User: The target is an Hpt domain-containing protein from Idiomarina: MNEMTDCLMNFQRGLRHCDGQVNIYQAVLKAFCEQYANRLCQHHSIASDGLYQELHALKGLSATIGAQSLSELTESAFKNWTSMSDDSRIKALDSIQFELSKVLDEIKEYLTQNN
The starting binder is an antibody Fv: VH: EVQLVESGGGLVQPGGSLRLSCAASGFTFSDHSMNWVRQAPGKGLEWVGEIRTEFGDYTTHYAESVKGRFTISRDDSKNSLYLQMNSLKTEDTAVYYCARLLTPARLSGISSGSFDPWGQGTTVTVSS VL: DIVMTQTPLSLSVTPGQPASISCKSSQSFQPKLAKGFLNWVLQKPGQSPQRLIYEVSKRSSGVPDRFSGSGSGTDFTLKISRVEAEDVGVYYCMQLLVGGTFGQGTKLEIK

The two are predicted to dock like this:
Amino acid sequence: MNEMTDCLMNFQRGLRHCDGQVNIYQAVLKAFCEQYANRLCQHHSIASDGLYQELHALKGLSATIGAQSLSELTESAFKNWTSMSDDSRIKALDSIQFELSKVLDEIKEYLTQNN
Amino acid sequence: EVQLVESGGGLVQPGGSLRLSCAASGFTFSDHSMNWVRQAPGKGLEWVGEIRTEFGDYTTHYAESVKGRFTISRDDSKNSLYLQMNSLKTEDTAVYYCARLLTPARLSGISSGSFDPWGQGTTVTVSS
Amino acid sequence: DIVMTQTPLSLSVTPGQPASISCKSSQSFQPKLAKGFLNWVLQKPGQSPQRLIYEVSKRSSGVPDRFSGSGSGTDFTLKISRVEAEDVGVYYCMQLLVGGTFGQGTKLEIK
């Protein structure tokens, strides 16, 4: 069985961004999971400025906590957002949501093990 | 109108038990983590503990001073928050407030939230 | 555990004069993250606590613009540019990131 071959989280990098403060980092991870428990495209029009701003926030937050791949995926959608068709936006959101769900699962496992 | 109303306070002997309730109205209770805060007579505010939402698996966290003695629970179908207090000590004498944690806005980055509103409080007196 | 230390613990201020309350945390919050973690609460005489400032610097609805919050890292400040009689009460800073912790409170009185 492949050990951690598809890990999306770099917890050591995220911890370093919190100055090595384990209690702060774990609390940030918990807050991240709560903020992103609901799907990104809830009550927003696919063309709305609200969703665009959520992608901007997710890009920055993902990098900070150690989810570099999610940050890069979100950045790609964010940079092209205003020129994308509705179909392309839906496809990009589905990809981001899928990877975000995997990131959330990895964080929950980490928090359980470091409880 | 957003409201929190605590009840169940009273006089109890050391070593006794008491259950506090907090009735919520005017908002979607199940969307918010809930907290208990207490204030001993003439003293400052002390956080007692929290209970998260269903998305947070209803997890609870407690101040060290009450850990193992107090239990927070919630019933989302009744819009109610509870504090079960066991093995009460005289230093548990306080006004107990419930507080709603306002959910963080994703647009402003990660936030731990803030308490708004607070209830009016219910008084617990632990005395021989 | 994060300890929040307020100074001063008591203020007596002539109406119309400024006031400043300091809150220092035992652990540093990073600037990107700290804006959501530090709150200020006011308890007026005989009342329940009420939210005053959230996310370091955001005023609650109905809070006058003479109240301002600032800070980052370990050092946070609440300022009142011109104190009025209705500002009397006890001011608490608090963090909600790692459990919850209040400062000791600062009692504001009118001279």
């Amino acid at each position: 069985m492949n050990e951690m071959t598809d890990c999306l989280m770099n917890f050591q990098r995220g911890l370093r961004h919190c100055d090595g403060q384990v209690n702060i980092y774990q609390a940030v991870l918990k807050a991240f999971c709560e903020q992103y428990a609901n799907r990104l495209c809830q009550h927003h029009s696919i063309a709305s400025d609200g969703l665009y701003q959520e992608l901007h926030a997710l890009k920055g937050l993902s990098a900070t906590i150690g989810a570099q791949s999610l940050s890069e995926l979100t950045e790609s959608a964010f940079k092209n957002w205003t020129s994308m068709s509705d179909d392309s936006r839906i496809k990009a959101l589905d990809s981001i949501q899928f990877e975000l769900s995997k990131v959330l699962d990895e964080i929950k496992e980490y928090l359980t093990q470091n409880n | 109108e957003v409201q929190l109303v605590e009840s169940g306070g009273g006089l109890v002997q050391p070593g006794g038990s008491l259950r506090l309730s907090c009735a919520a109205s005017g908002f979607t209770f199940s969307d918010h983590s809930m907290n208990w805060v207490r204030q001993a007579p003439g003293k400052g505010l002390e956080w007692v503990g929290e209970i998260r939402t269903e998305f947070g698996d209803y997890t609870t966290h407690y101040a060290e001073s009450v850990k193992g003695r107090f239990t927070i629970s919630r019933d989302d179908s009744k819009n109610s928050l509870y504090l079960q207090m066991n093995s009460l000590k005289t230093e548990d004498t306080a006004v107990y407030y419930c507080a709603r944690l306002l959910t963080p806005a994703r647009l402003s980055g990660i936030s731990s939230g803030s308490f708004d509103p607070w209830g009016q409080g219910t008084t617990v007196t632990v005395s021989s | 555990d994060i300890v929040m230390t307020q100074t001063p613990l008591s203020l007596s201020v002539t109406p119309g004069q400024p006031a400043s309350i300091s809150c220092k945390s035992s652990q540093s919050f990073q600037p990107k993250l700290a804006k959501g973690f530090l709150n200020w609460v006011l308890q007026k005489p005989g009342q329940s606590p009420q939210r005053l400032i959230y996310e370091v610097s955001k005023r609650s609805s109905g809070v006058p613009d003479r109240f301002s919050g600032s800070g980052s890292g370990t050092d946070f400040t609440l300022k009142i540019s011109r104190v009025e009689a209705e500002d009397v009460g006890v001011y608490y800073c608090m963090q909600l990131l790692v459990g919850g912790t209040f400062g000791q409170g600062t009692k504001l009185e009118i001279k």
Where do they meet?

Advisor: On a mostly helical surface. Heavy CDR3 lies against target Phe32, Gln35 and Leu61, heavy CDR2 meets Glu34 and Ala37, and the light chain covers Cys18, Ile24 and Val28. All structures and binding effects here are computed, not measured. Numbering is sequential along each chain. Binder residues are marked heavy or light, and unmarked residues are the target's.

User: What does heavy S111F do?

Advisor: Heavy Ser111, in CDR3, hydrogen-bonds to Gln35 through its backbone. With the swap, computed binding goes up sharply, and this design becomes the current lead. The ring nestles among Val28, Ala31, Phe32, Leu61 and Ile65, probably filling a hydrophobic pocket that serine leaves empty.

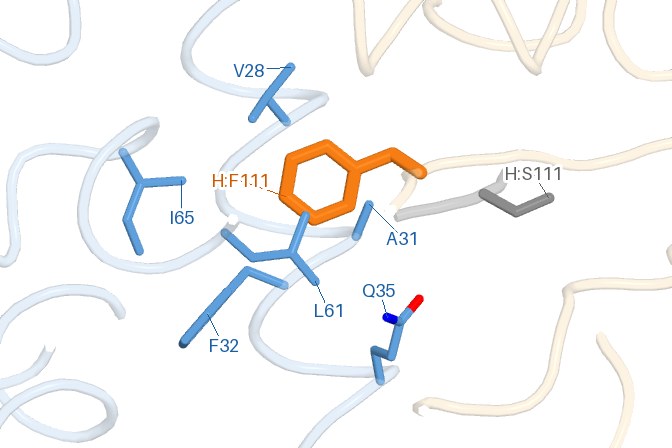
Heavy S111F, with the old side chain gray, the new one orange, and target residues including Val28, Phe32 and Leu61 blue. Each close-up shows one of several predicted models, with close polar atoms joined by dashes; the text follows the consensus of the predictions, so the two can differ.

User: And heavy G56L + heavy P104E + light F37Y?

Advisor: The old residues only graze Glu34, Gln35 and Ala31, respectively. The calculation favors the trio, making it the current lead. The pose shifts, and heavy Leu56 in CDR2 rests against Lys30, Cys33 and Glu34, while the other two contribute little contact. Leucine's added packing may explain the gain, though this design does not isolate it.

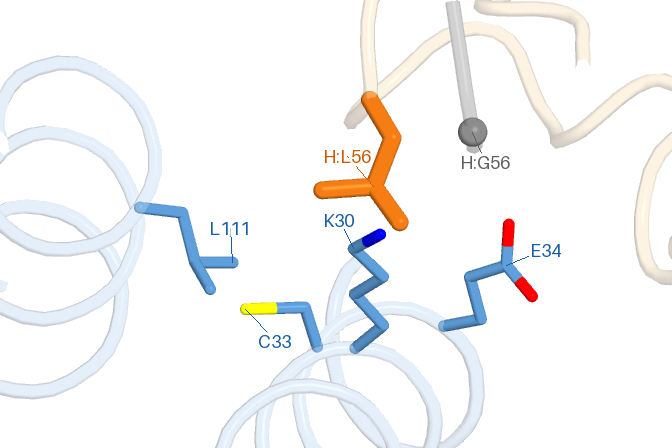
Heavy G56L beside target Lys30, Cys33 and Glu34.

User: What about heavy L56Q?

Advisor: Heavy Leu56 covers Lys30, Cys33 and Glu34. Computed binding goes down, so leucine stays. Glutamine keeps only Glu34, in a shifted pose. A nonpolar side chain seems better suited to the cysteine and the lysine's carbon stem.

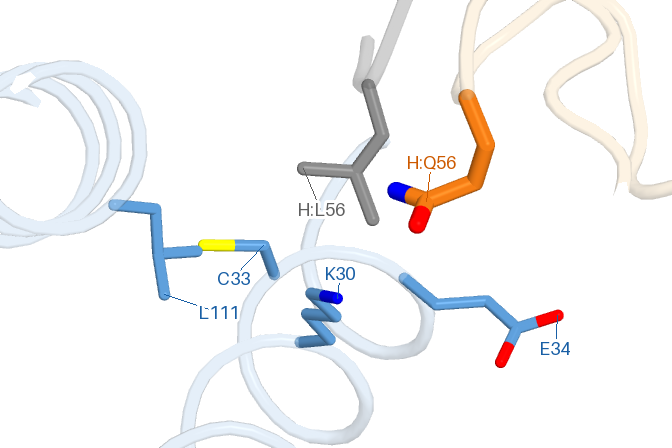
Heavy L56Q beside target Lys30, Cys33 and Glu34.

User: How does heavy T53L + heavy G109L + heavy F111A + light Q27H fare?

Advisor: Heavy Thr53 hydrogen-bonds to Glu34, and light Gln27 to Gln21 and Asn23. Heavy Gly109 skims Gly60, Leu61 and Thr64, while heavy Phe111 fills the pocket. This design is strongly disfavored and dropped. The pose moves and those hydrogen bonds vanish. Heavy Leu109 reaches His17 and Thr64, but heavy Ala111 retains only Val28. Both the emptied pocket and the lost bonds could be responsible.

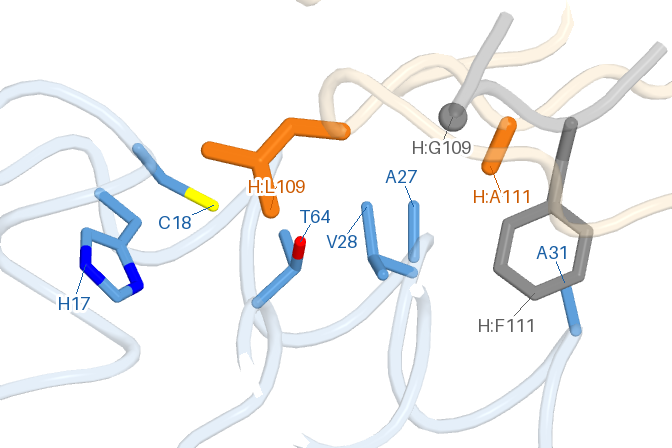
Heavy F111A + heavy G109L near target His17, Val28 and Thr64, with the old binder overlaid on the new pose.

User: And heavy D57L?

Advisor: Heavy Asp57, in CDR2, forms a salt bridge with Lys108. Computed binding falls, so aspartate remains. Leucine finds no lasting contact, and the missing charge pair is the likely cost.

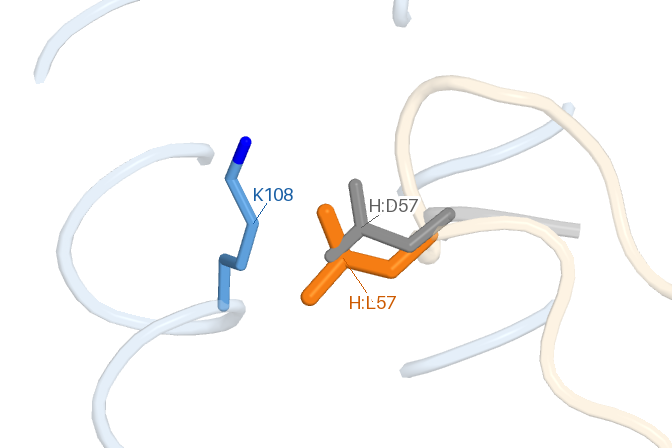
Heavy D57L with target Lys108.

User: What happens with light P31N?

Advisor: Light Pro31, in CDR1, leans on Cys18 and Asp19. Computed binding holds about level, and the current lead stands. Asparagine keeps Cys18 and hydrogen-bonds to the His17 backbone, but light Gln27 loses its bond to Gln21, perhaps an even trade.

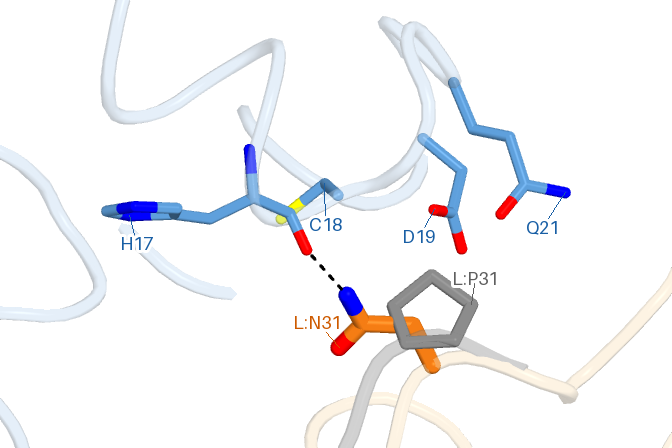
Light P31N near target His17, Cys18, Asp19 and Gln21.

User: And heavy T103V?

Advisor: Heavy Thr103, in CDR3, just brushes Gln35. The calculation shows no clear preference, so threonine stays. The similarly shaped valine only grazes Ala31 and Gln35, suggesting that the hydroxyl matters little.

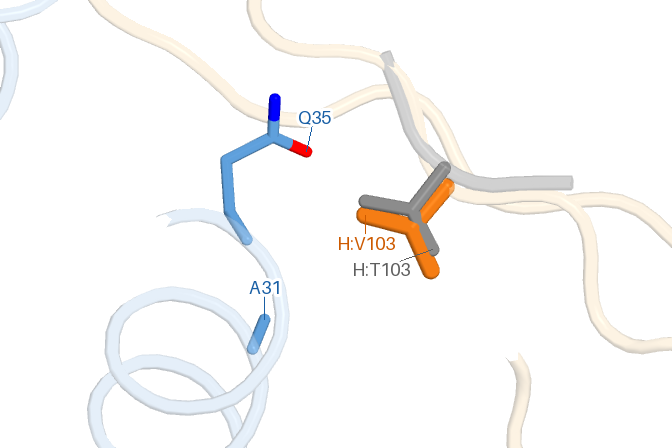
Heavy T103V beside target Ala31 and Gln35.

User: What about heavy G113V + light P31N + light L33V + light Y37F?

Advisor: Heavy Gly113 has no stable contact. In CDR1, light Pro31 meets Cys18 and Asp19, light Leu33 meets Val28 and Thr64, and light Tyr37 skims Ala31. Computed binding goes up, and all four swaps enter the current lead.

Light Asn31 hydrogen-bonds to Asp19 and the His17 backbone, light Val33 sits among Cys18, Ile24 and Val28, and the restored light Phe37 rests on Ala27. Heavy Val113 hardly reaches Ala31. Light CDR1 may fit better as a whole, but no single swap can take the credit.

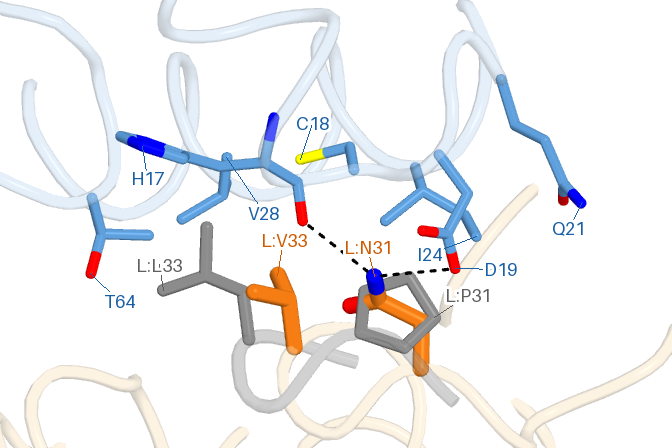
Light P31N + light L33V with target His17, Cys18, Asp19, Ile24 and Val28.

User: What does heavy F111Y do?

Advisor: Heavy Phe111 now contacts Val28, Ala31, Phe32, Gln35, Tyr36 and Leu61. The calculation disfavors the swap, so phenylalanine is kept. Tyrosine gains a hydrogen bond to Gln35 but loses Tyr36. That bond probably fails to repay the cost of burying a hydroxyl in a largely nonpolar pocket.

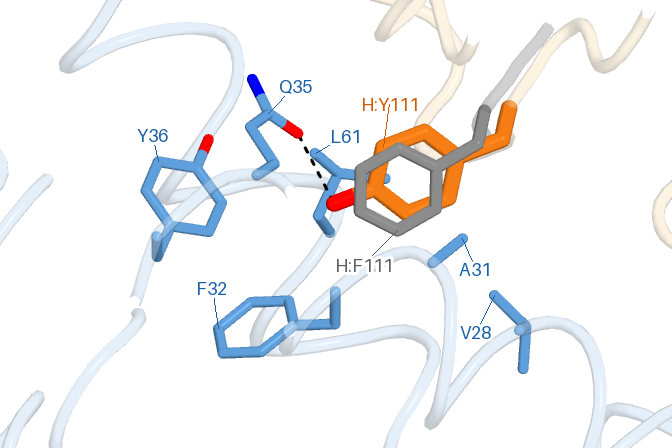
Heavy F111Y among target Phe32, Gln35, Tyr36 and Leu61.

User: And heavy F55W?

Advisor: Heavy Phe55, in CDR2, lies against Cys33, Ala37, Leu104 and Lys108, and its backbone hydrogen-bonds to Lys108. Computed binding is essentially unchanged, and the current lead stays. Tryptophan makes the same contacts, so its extra bulk apparently adds nothing.

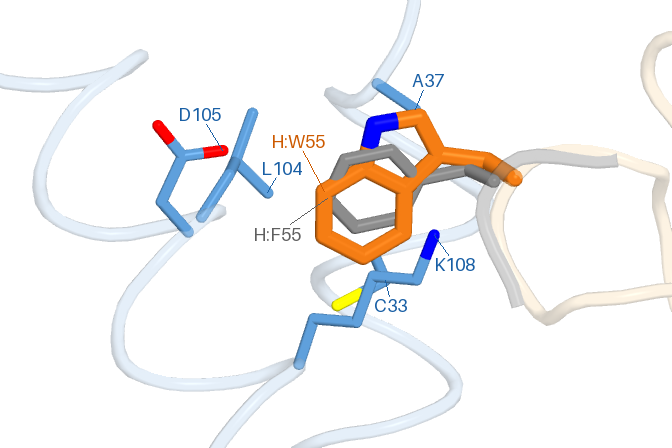
Heavy F55W near target Cys33, Ala37, Leu104 and Lys108.

User: How about heavy S33G + heavy V113I + light N31S?

Advisor: Heavy Ser33, in CDR1, hydrogen-bonds to Glu34, heavy Val113 grazes Ala31, and light Asn31 bonds to His17 and Asp19. The calculation rates this a near tie, and it is not adopted. Light Ser31 keeps a backbone bond to Asp19 but loses His17. Heavy Gly33 gives up the Glu34 bonds while heavy Thr53 picks them up, which may compensate.

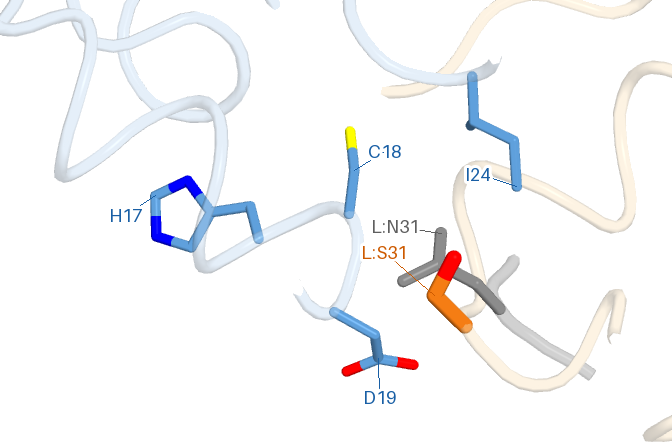
Light N31S beside target His17, Cys18 and Asp19.

User: And heavy T103V + heavy I110T + heavy F111L?

Advisor: Heavy Thr103 now rests on Ala31, heavy Ile110 brushes Leu61, and heavy Phe111 occupies the pocket. Computed binding scarcely moves, leaving the current lead in place. Heavy Leu111 still reaches Ala31, Phe32 and Leu61, and heavy Val103 adds Glu34. Leucine seems an adequate pocket filler, at least in this company.

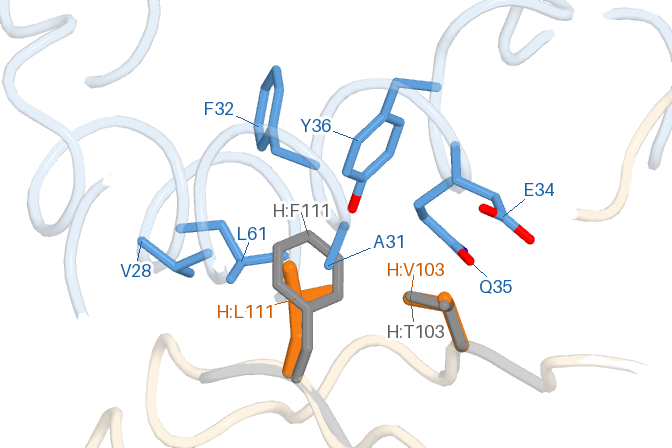
Heavy F111L + heavy T103V with target Ala31, Phe32, Glu34 and Leu61.

User: What comes of heavy R52E + heavy T103V + light V33N?

Advisor: Heavy Arg52, in CDR2, lies against the likewise positive Lys30. Heavy Thr103 touches Ala31, and light Val33 touches Cys18, Ile24 and Val28. The design is neither favored nor disfavored, so nothing carries forward. Heavy Glu52 forms a salt bridge with Lys30, while light Asn33 trades Ile24 and Val28 for a bond to the His17 backbone. Better charge pairing may offset poorer packing.

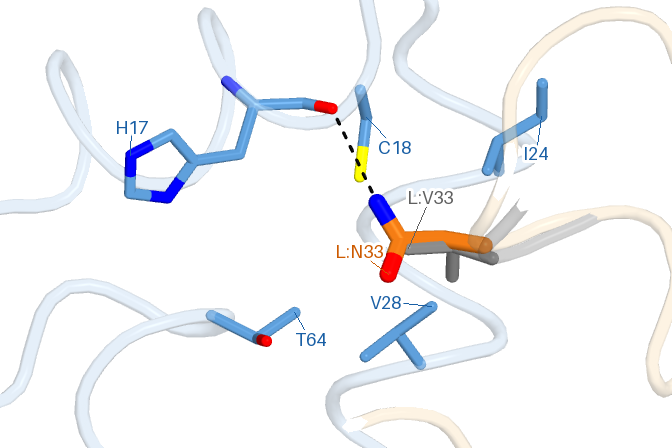
Light V33N near target His17, Cys18, Ile24 and Val28.

User: And heavy S33G + heavy R52E + heavy T103S?

Advisor: The old residues meet Glu34, Lys30 and Ala31, respectively. Computed binding stays about the same, and the current lead holds. Heavy Glu52 pairs with Lys30, heavy Gly33 keeps only a backbone bond to Glu34, and heavy Ser103 leaves Ala31 to hydrogen-bond with Glu34. The gains and losses plausibly cancel.

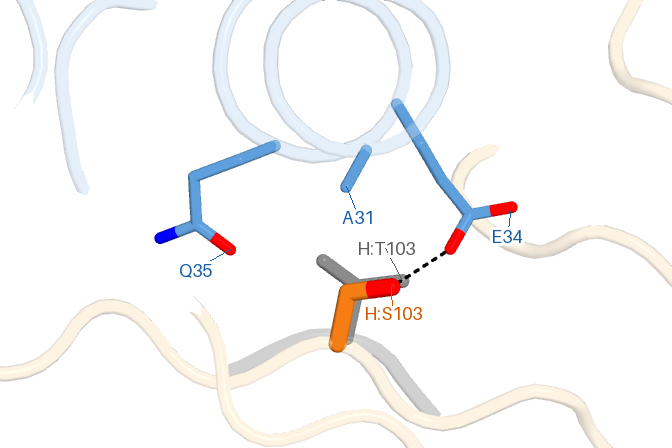
Heavy T103S beside target Ala31, Glu34 and Gln35.

User: What about heavy H32Y + heavy L101Y + heavy T103L?

Advisor: Heavy His32 and heavy Leu101 skim Glu34, and heavy Thr103 sits on Ala31. The calculation finds little difference, so the swaps are left out. Both tyrosines remain peripheral. Heavy Leu103 spreads over Ala31, Glu34 and Gln35, but heavy Ala105 loses Gln35, so the packing may simply be redistributed.

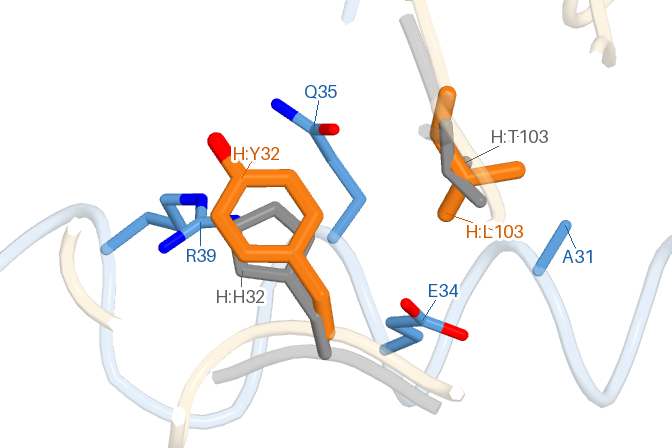
Heavy T103L + heavy H32Y with target Ala31, Glu34, Gln35 and Arg39.

User: How does heavy D31E + heavy F111A + light F37R fare?

Advisor: Heavy Asp31 hydrogen-bonds to Asn38, heavy Phe111 fills the pocket, and light Phe37 rests on Ala27. Computed binding drops steeply, and the design is set aside. In a shifted pose, all three replacements hardly touch the target, and heavy Asp57 loses its salt bridge. The vacated pocket is a likely contributor, though the other swaps may share the blame.

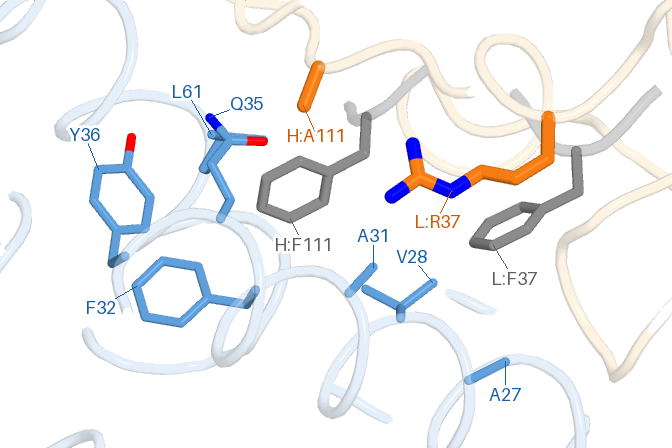
Heavy F111A + light F37R near target Ala27, Ala31, Phe32 and Gln35.

User: And heavy R52Y + heavy E104S + heavy I110W + light F37A?

Advisor: Heavy Arg52 contacts Lys30 and light Phe37 contacts Ala27, while heavy Glu104 grazes Gln35 and heavy Ile110 grazes Leu61. The calculation disfavors this design, so the current lead remains. The heavy replacements keep similar contacts, but light Ala37 loses its hold on the target. Light Asn31 also loses Asp19, and light Val33 loses Cys18, suggesting a loosened light CDR1.

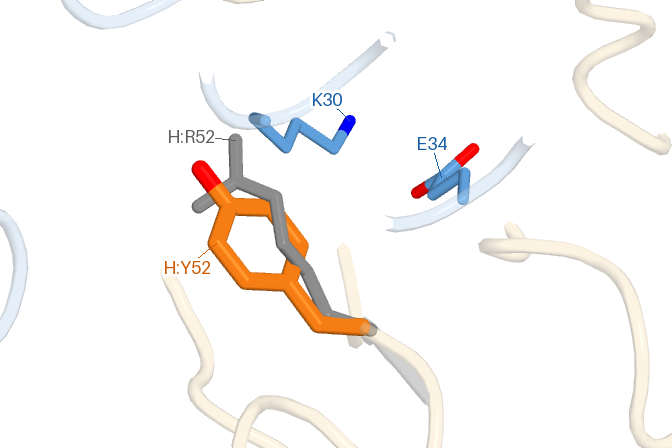
Heavy R52Y beside target Lys30 and Glu34.

User: Which design ranks highest, and what does this target want?

Advisor: It carries heavy G56L + P104E + S111F + G113V and light P31N + L33V. Its computed binding is far above that of the starting design, and its interface is predicted with confidence.

Its sequence is: VH: EVQLVESGGGLVQPGGSLRLSCAASGFTFSDHSMNWVRQAPGKGLEWVGEIRTEFLDYTTHYAESVKGRFTISRDDSKNSLYLQMNSLKTEDTAVYYCARLLTEARLSGIFSVSFDPWGQGTTVTVSS VL: DIVMTQTPLSLSVTPGQPASISCKSSQSFQNKVAKGFLNWVLQKPGQSPQRLIYEVSKRSSGVPDRFSGSGSGTDFTLKISRVEAEDVGVYYCMQLLVGGTFGQGTKLEIK

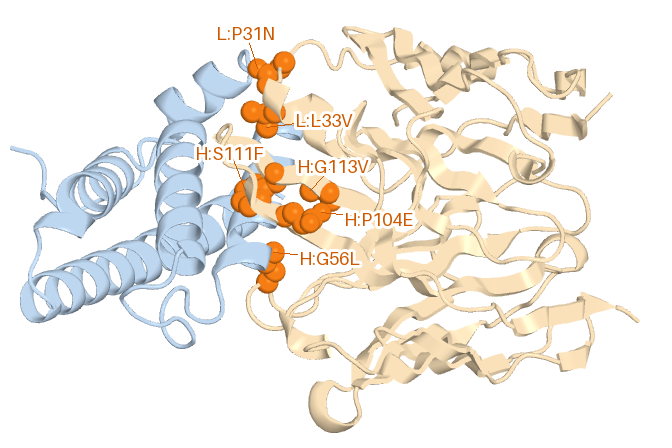
The whole final complex, with the target pale blue, the binder pale orange, and side chains that differ from the start as orange spheres.

Above all, the predictions favor a large nonpolar side chain at heavy 111, in the pocket lined by Val28, Ala31, Phe32 and Leu61. Phenylalanine suits it, and leucine is tolerated in one combination. In heavy CDR2, they favor leucine at 56 against Lys30 and Cys33, and aspartate at 57 opposite Lys108, with either phenylalanine or tryptophan at 55. In light CDR1, they favor asparagine at 31 beside His17 and Asp19, together with nonpolar valine at 33 and phenylalanine at 37 over Ile24, Val28 and Ala27.

They argue against small or hydroxyl-bearing residues at heavy 111, glutamine at heavy 56, and losing the salt bridge at heavy 57. Removing the ring at light 37 also looks unfavorable, though it only occurs alongside other swaps. Heavy 103 accepts several side chains, and designs that pair heavy 52 with Lys30 by charge show no net gain in predicted binding.